# Fitting a nanobody to an actinomycete DUF4440 protein

The site on this DUF4440 domain-containing protein from Actinomycetes poses a mixed chemical problem. Aromatic and aliphatic side chains from its helices and strands lie beside polar and charged groups, so a binder has to cover greasy surface without leaving those groups short of partners.

Target sequence: MLDDLLQLEHQGWQSLCDGTGADFYGRIMTEDAVMVLAHGQVFDRRAVIDSLNDAPGWRTYDISEERLVTLGHDDAAIVYTGRGYRAEGAPEFVALMSSVYTRKNGSWRLVLYQQTPVPVQ

Starting nanobody: QVQLVESGGGLVQAGGSLRLSCAASGALSIFIDFTWFRQAPGKEREFVAAVNTVSGTTTYLPSVKGRFTISRDNAKNTVYLQMSSLKPEDTAVYYCGGKRSYPFSGGEYKEYWGQGTQVTVSS

Predicted starting complex, target first:
């Protein structure tokens, strides 16, 4: 369970590096899914897709300190520290992420994504 | 592609009223704030009014406070500037702007601006 959800988080972050984020999140988010963003807004699925189509990409990313929160057999959350890098050196974005998934027809779907920002220097 | 289009400008006598509209091509919810600026010929661009979409806080240029009101209609994807007690000094091209952010962003935003609508206040 943790390994499956962690793999999905890696795929999501990779899609933000290679400019395919709108496609990835458009497929994985349920119709009523939301993202609660570090800058204080809540985006629904359509807003996520629209905003990612012209978003600047990350050069690379990092996921660390991942843990599973079990809600049920087909429902779980993964919590981790995410870091985004645009250049060599320190990350330009650091947040504590919570991704809540539900399994539908054998596939994990994202229902809630929350970012708690960590200030960067 | 996100677009902002202003309308509702025109010629009006001093003391009159106009309502400017700023229509967005998508949902207003992706914006952090909306701002009206104005620019008269030979003058610098001047802040007029803003609304923060999260807090609802409004801010006004002191010279228009009490006369102008910024508002939104999320169902119509439209921001308004209601102008009353208009003065010749309010003559300008009025621009609607919006700042939106991105998922997975530490504070970056992109600004969108309309092409402007002319307001002319005759004495």
């Amino acid at each position: 369970m943790l390994d499956d959800l962690l793999q999905l988080e890696h795929q999501g972050w990779q899609s933000l590096c290679d400019g395919t984020g709108a496609d990835f999140y458009g497929r994985i988010m349920t119709e009523d899914a939301v993202m609660v963003l570090a800058h204080g807004q809540v985006f629904d699925r359509r807003a996520v897709i629209d905003s990612l189509n012209d978003a600047p990409g990350w050069r690379t990313y990092d996921i660390s300190e991942e843990r599973l929160v079990t809600l049920g057999h087909d429902d779980a959350a993964i919590v981790y520290t995410g870091r985004g890098y645009r250049a060599e050196g320190a990350p330009e974005f650091v947040a504590l992420m919570s991704s809540v998934y539900t399994r539908k027809n054998g596939s994990w779907r994202l229902v809630l994504y929350q970012q708690t920002p960590v200030p960067v220097q | 592609q996100v677009q902002l289009v202003e309308s509702g400008g025109g010629l009006v006598q001093a003391g009159g009223s106009l309502r400017l509209s700023c229509a967005a091509s998508g949902a207003l919810s992706i914006f952090i704030d909306f701002t009206w600026f104005r620019q008269a010929p030979g003058k610098e661009r001047e802040f007029v009014a803003a609304v923060n979409t999260v807090s609802g806080t409004t801010t006004y240029l002191p010279s228009v406070k009490g006369r102008f009101t910024i508002s939104r209609d999320n169902a119509k994807n439209t921001v308004y500037l209601q102008m009353s007690s208009l003065k010749p000094e309010d003559t300008a091209v009025y621009y609607c702007g919006g700042k939106r952010s991105y998922p997975f962003s530490g504070g970056e935003y992109k600004e969108y601006w309309g092409q402007g609508t002319q307001v002319t206040v005759s004495s």

All structures and outcomes here are computed predictions, and none is a laboratory measurement. Numbering runs sequentially along each chain and follows no antibody scheme. Swapped residues belong to the binder, and the residues they touch belong to the target. Each step is built on and compared with the running best, initially the starting nanobody.

## CDR3 and its CDR1 neighbours

Step 1 makes the CDR3 swap Ser105→Gly, where the serine grazes target Ala38, His39 and Phe93. The prediction rates it neutral for binding, and it is not kept. Glycine only brushes Trp58, Arg86 and Phe93, suggesting that neither residue contributes much.

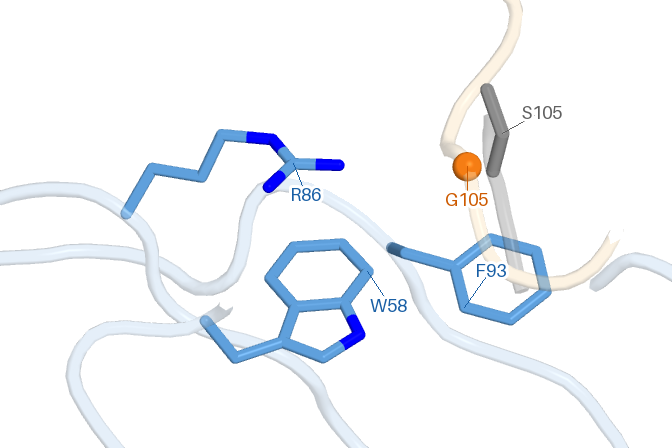
Ser105→Gly beside target Trp58, Arg86 and Phe93, with the old side chain gray, the new residue orange and target residues blue. Here and below, any dashes link polar atoms that lie close in one sampled model; the discussion ignores those that don't recur across predictions.

Step 2 combines Ile32→Leu in CDR1 with Tyr102→Phe, Phe104→Pro and Glu108→Thr. Ile32 skims target Gln41, and Glu108 forms a salt bridge with Arg86. Tyr102 rests on Ala55 and Pro56 with a backbone hydrogen bond to His39, while Phe104 nestles among Leu16, Tyr25, Met35 and Tyr113. These swaps likely make a far looser binder than the running best. No reliable pose emerges. Losing the ring at 104 is a plausible cause, though no swap is isolated.

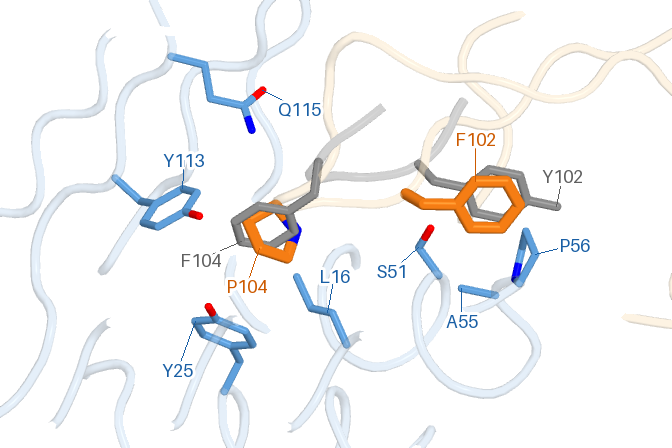
Phe104→Pro and Tyr102→Phe with target Leu16, Tyr25, Ala55, Pro56 and Tyr113.

Step 3 pairs Ser29→Phe in CDR1 with Pro103→Arg. Ser29 has a backbone hydrogen bond to target Gln41, and Pro103 lies against Leu37, Phe43, Ser51 and Leu52. The model estimates that the pair greatly diminishes binding. It cannot place the binder with confidence, perhaps because a long, charged arginine suits that largely nonpolar patch poorly.

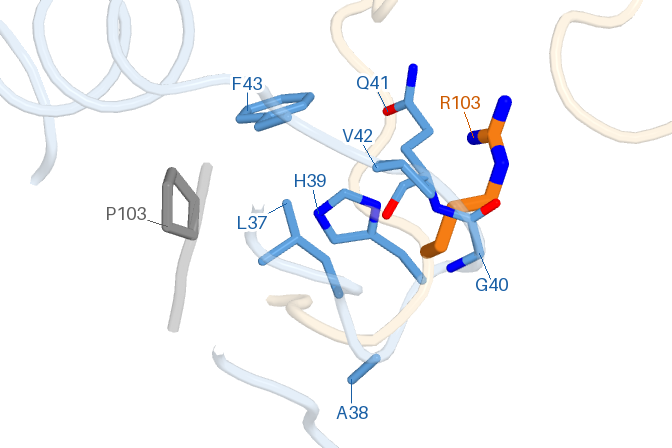
Pro103→Arg, overlaid on the earlier design's pose, with target Leu37, His39, Gln41 and Phe43.

Step 4 brings together Arg100→Gly, Tyr102→Phe, Pro103→Ala and Ser105→Gly. Arg100 touches target Ser51 and forms a salt bridge with Asp54, and the others sit as described above. The set is predicted to strengthen binding and becomes the running best.

Gly100 has no lasting contact. Phe102 keeps the tyrosine's contacts and adds Ser51 and Asp54, while Ala103 meets Leu37, Phe43, Val48 and Leu52 and makes a backbone hydrogen bond to Ser51. Binder Val2 also reaches target Asp50 and Asp54, and binder Ala27 reaches Ala47. Smaller, more flexible residues may let the loop settle better, but the credit belongs to the whole set.

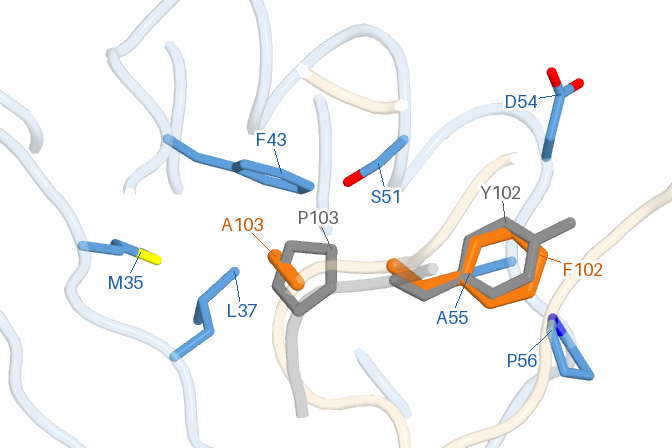
Pro103→Ala and Tyr102→Phe with target Leu37, Phe43, Ser51, Asp54 and Pro56.

## Along the target helix from Ala47 to Asp54

Step 5 introduces Ala27→Asn in CDR1 and Tyr112→Val in CDR3. Ala27 touches target Ala47 and has a backbone hydrogen bond to Asp50, while Tyr112 leans on Asp54 and hydrogen-bonds to it. According to the structural model, the pair decreases binding. Asn27 gains a hydrogen bond to Asp44, but Val112 has no steady partner, and binder Val2 leaves Asp50. Valine's lack of reach and of a hydroxyl may contribute.

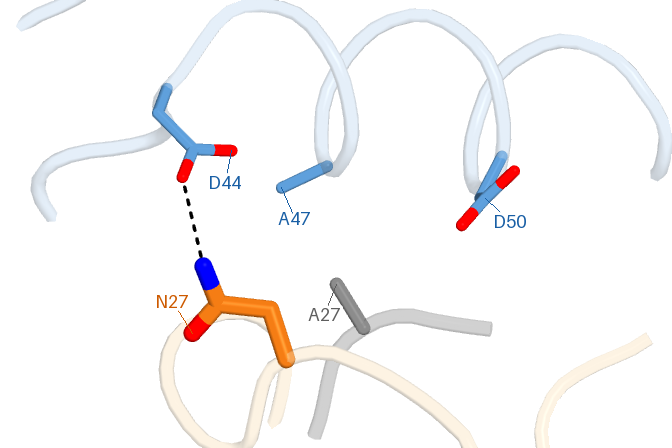
Ala27→Asn with target Asp44, Ala47 and Asp50.

Step 6 evaluates Gly26→Leu and Ile30→Val in CDR1 with Phe102→His and Ala103→Leu. Gly26 grazes target Asp50, Ile30 rests on Phe43 and Ala47, and the CDR3 pair holds its step 4 contacts. The resulting design is expected to bind far more loosely than the running best. It has no dependable pose. Crowding at 103 or a more polar ring at 102 could be responsible, as could the CDR1 swaps.

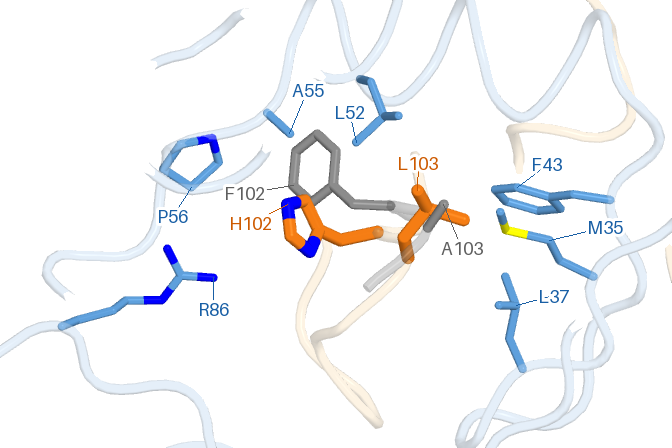
Ala103→Leu and Phe102→His with target Leu37, Phe43, Leu52, Ala55 and Pro56.

Step 7 couples Ala27→Asn, beside target Ala47 and Asp50, with Lys110→Asn in CDR3, where the lysine forms a salt bridge with Asp54. The prediction marks this pair a loser for binding. Asn27 again bonds to Asp44, and Asn110 trades the salt bridge for a hydrogen bond to the Asp54 backbone. Binder Val2 loses both Asp50 and Asp54. Since both Asn27 designs cost Val2 contact, the larger side chain may disturb the binder's N-terminus.

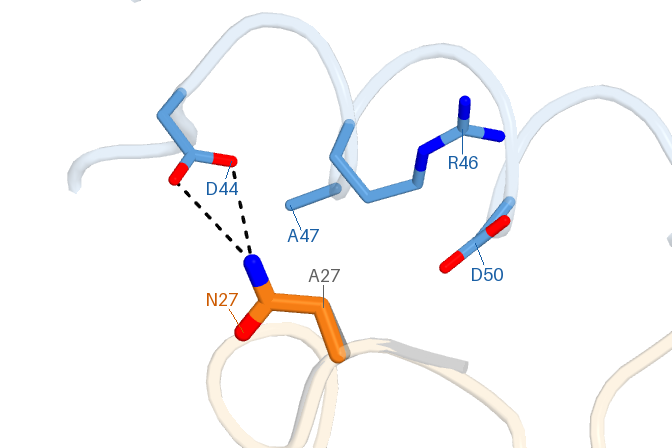
Ala27→Asn with target Asp44, Arg46, Ala47 and Asp50.

## Around the target's His39 loop

Step 8 makes Phe34→Leu in CDR1 and Gly107→Asn in CDR3, replacing residues with no persistent target contact. The pair likely makes a tighter binder and is carried forward. Asn107 merely brushes His39, and Leu34 stays off the target. Elsewhere, binder Ala103 gains a backbone hydrogen bond to Gln115 but leaves Val48, binder Phe104 reaches Trp13, and binder Lys110 loses its salt bridge. The benefit seems indirect, possibly through loop shape.

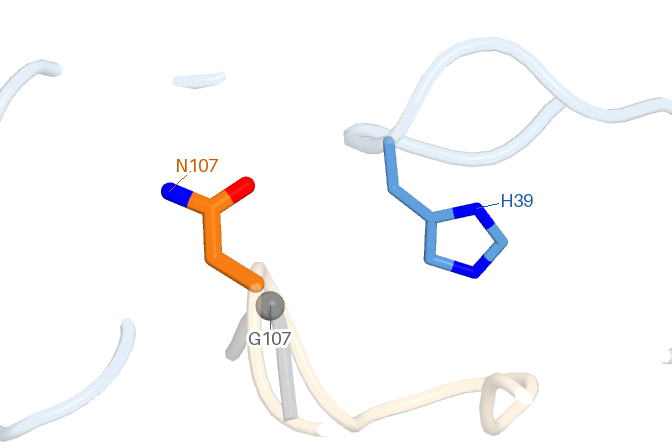
Gly107→Asn with target His39.

Step 9 is Gly106→Leu, at a CDR3 glycine that lightly touches target His39 and Phe93. The model estimates that the swap boosts binding, and it joins the running best. Leu106 lies against Ala38 and His39, and binder Phe104 adds Trp58 and Phe93, although binder Phe102 and Ala103 shed some contacts. Leucine probably covers surface that glycine leaves open and helps seat the Phe104 ring.

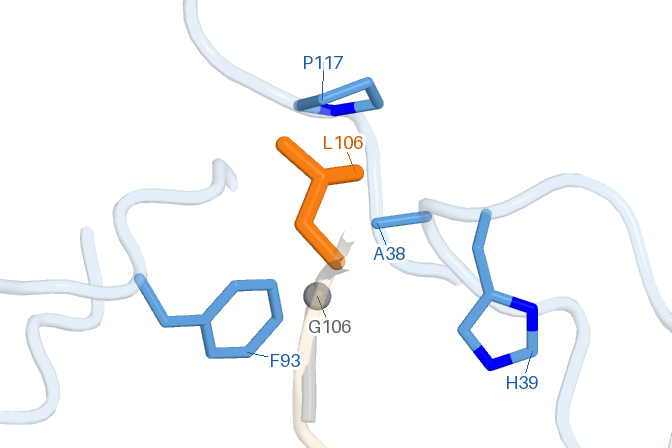
Gly106→Leu with target Ala38, His39, Phe93 and Pro117.

## The target's Asp54 to Pro56 stretch

Step 10 is Phe102→Leu, where the phenylalanine rests on target Ala55 and Pro56 and has a backbone hydrogen bond to His39. The swap is predicted to weaken binding greatly. Leucine keeps the same contacts, so these do not explain the loss. Binder Leu106 gains Pro117, but binder Phe104 loses Trp13 and Phe93, hinting that a six-membered ring at 102 helps position the loop.

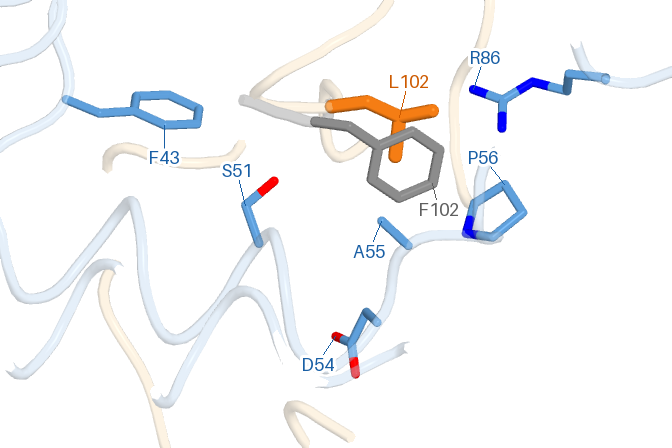
Phe102→Leu with target Ser51, Asp54, Ala55 and Pro56.

Step 11 is Tyr112→Lys, replacing the residue that lies on target Asp54 and hydrogen-bonds to it. According to the structural model, binding decreases sharply. No trustworthy pose remains, even though lysine could in principle pair with aspartate. Together with the valine in step 5, this suggests that tyrosine's ring and hydroxyl supply something that neither charge nor hydrophobicity alone replaces.

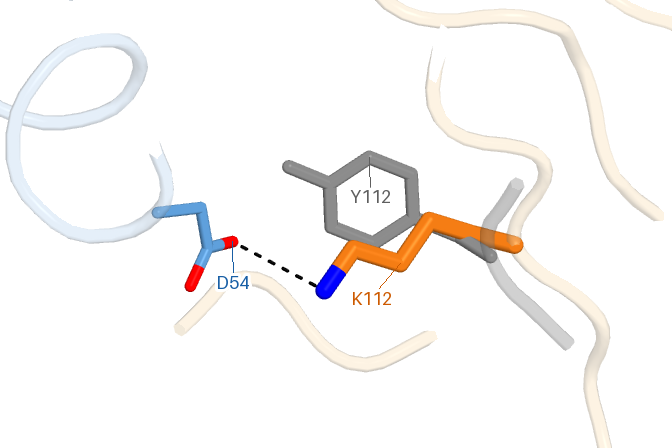
Tyr112→Lys with target Asp54.

## The target's hydrophobic pocket and Gln41 strand

Step 12 evaluates Ser29→Arg, Thr53→Ser in CDR2, Phe104→Ser and Leu106→Phe. Ser29 bonds to target Gln41, which Thr53 skims. Phe104 fills the pocket lined by Trp13, Leu16, Tyr25, Met35, Trp58, Phe93 and Tyr113, and Leu106 covers Ala38 and His39. The resulting design is expected to bind more loosely than the running best.

Ser104 retains only Leu16, and Ser53 still skims Gln41. Arg29 adds a salt bridge with Asp44, while Phe106 shifts to Pro56, Gly57, Trp58 and Arg86. These gains apparently fail to repay the emptied pocket.

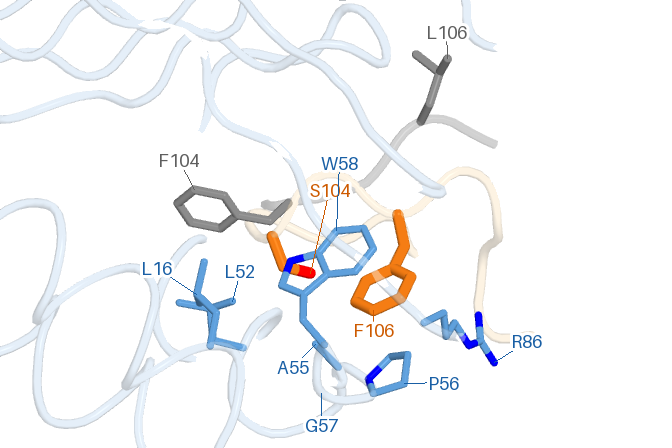
Phe104→Ser and Leu106→Phe with target Leu16, Pro56, Gly57, Trp58 and Arg86.

Step 13 is Ala103→Gly. The alanine touches target Phe43 and Leu52, with backbone hydrogen bonds to Ser51 and Gln115. The prediction makes this swap a heavy loser for binding. Gly103 bonds to His39 and Ser51 but loses the nonpolar contacts, and binder Phe31 and Phe102 lose their backbone bonds to Gln41 and His39, respectively. The methyl group probably both fills space and restrains the loop.

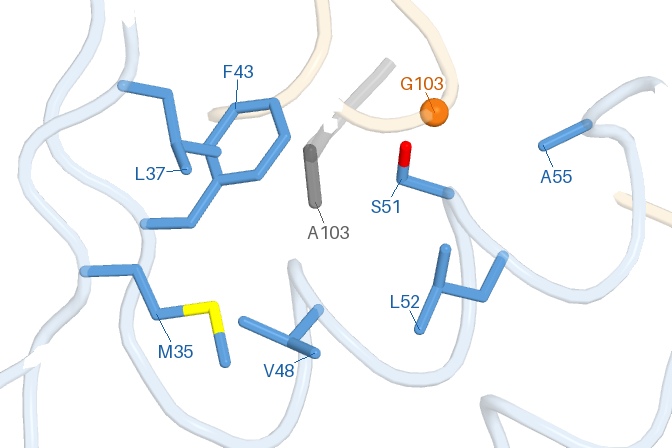
Ala103→Gly with target Leu37, Phe43, Ser51 and Leu52.

Step 14 pairs Phe31→Gln in CDR1 with Ser101→Ile in CDR3. Both original residues hydrogen-bond to target Gln41, Phe31 through the backbone. The pair likely makes a far looser binder. Its placement is uncertain. Isoleucine cannot replace serine's side-chain hydrogen bond, though losing the Phe31 ring may also matter.

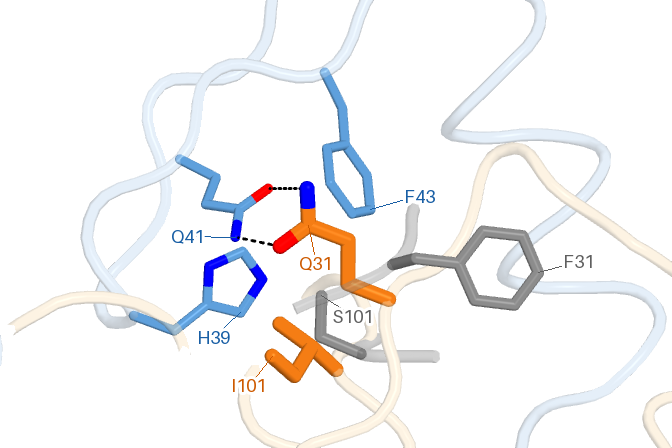
Ser101→Ile and Phe31→Gln with target His39, Gln41 and Phe43.

Step 15 combines Ser101→Asn, at the hydrogen bond to target Gln41, with Ala103→Pro, against Phe43 and Leu52. The model estimates essentially no change in binding, and the pair is not kept. Asn101 bonds to both Gln41 and His39. Pro103 adds Leu37 and Val48 but lacks alanine's backbone bonds, so gains and losses may cancel.

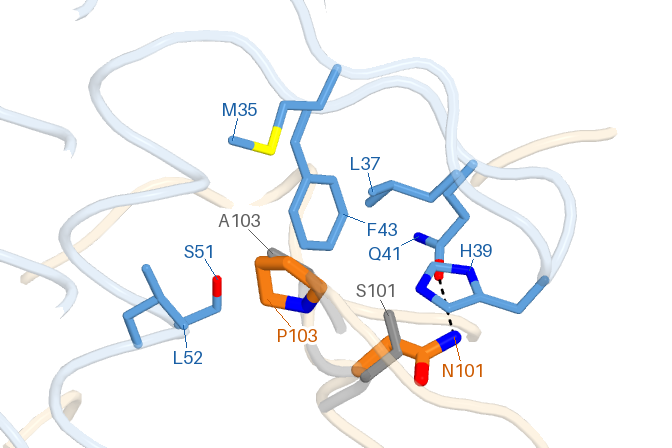
Ala103→Pro and Ser101→Asn with target Leu37, His39, Gln41, Phe43 and Leu52.

Step 16 introduces Gly26→Lys and Ser101→Asp, where glycine grazes target Asp50 and serine bonds to Gln41. The pair is predicted to weaken binding severely. No convincing pose is found. Burying a charge at 101 could be costly, as could losing glycine's flexibility at 26.

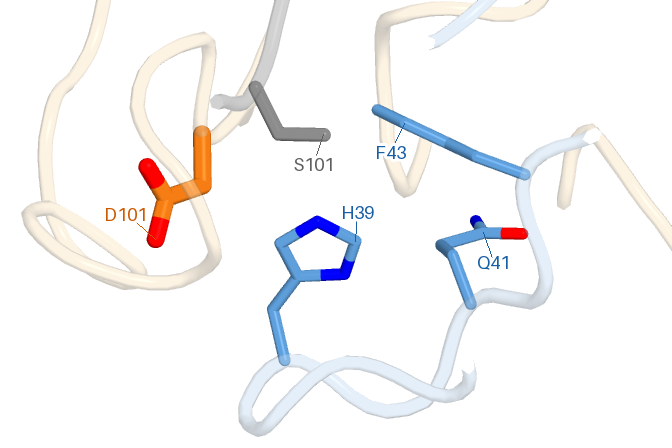
Ser101→Asp with target His39, Gln41 and Phe43.

## The whole interface

The overall best is the step 9 design, carrying Phe34→Leu, Arg100→Gly, Tyr102→Phe, Pro103→Ala, Ser105→Gly, Gly106→Leu and Gly107→Asn. It is predicted to bind far better than the start, with moderate confidence in the modelled interface.

Final sequence: QVQLVESGGGLVQAGGSLRLSCAASGALSIFIDLTWFRQAPGKEREFVAAVNTVSGTTTYLPSVKGRFTISRDNAKNTVYLQMSSLKPEDTAVYYCGGKGSFAFGLNEYKEYWGQGTQVTVSS

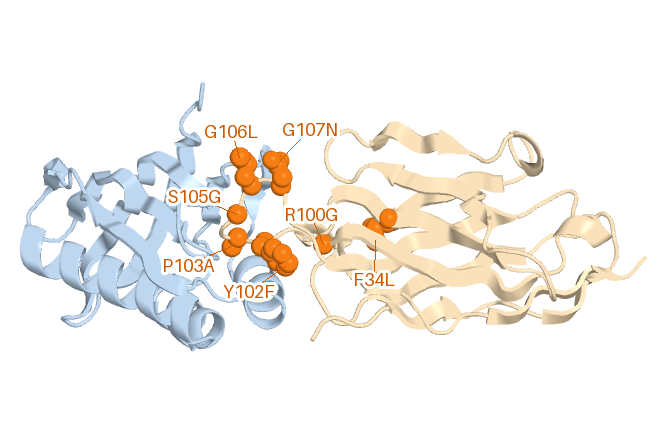
The final complex, with the target pale blue, the binder pale orange and side chains that differ from the start as orange spheres.

The predictions favor a hydrophobic CDR3 with closely fitted side chains. On the binder, that means phenylalanine at 102, compact alanine or perhaps proline at 103, and leucine at 106 against target Ala38 and His39. A pocket-filling phenylalanine at 104 also appears important, although it is never swapped alone. Around this core, they favor a small, neutral hydrogen-bonding residue at 101 and CDR1 backbone bonds for target Gln41, along with tyrosine at 112 for target Asp54.

The clearest binder residues to avoid are leucine at 102, glycine at 103 and lysine at 112. On the weaker evidence of combined swaps, the predictions also disfavor asparagine at 27, isoleucine or aspartate at 101, bulky residues at 103 and loss of the ring at 104.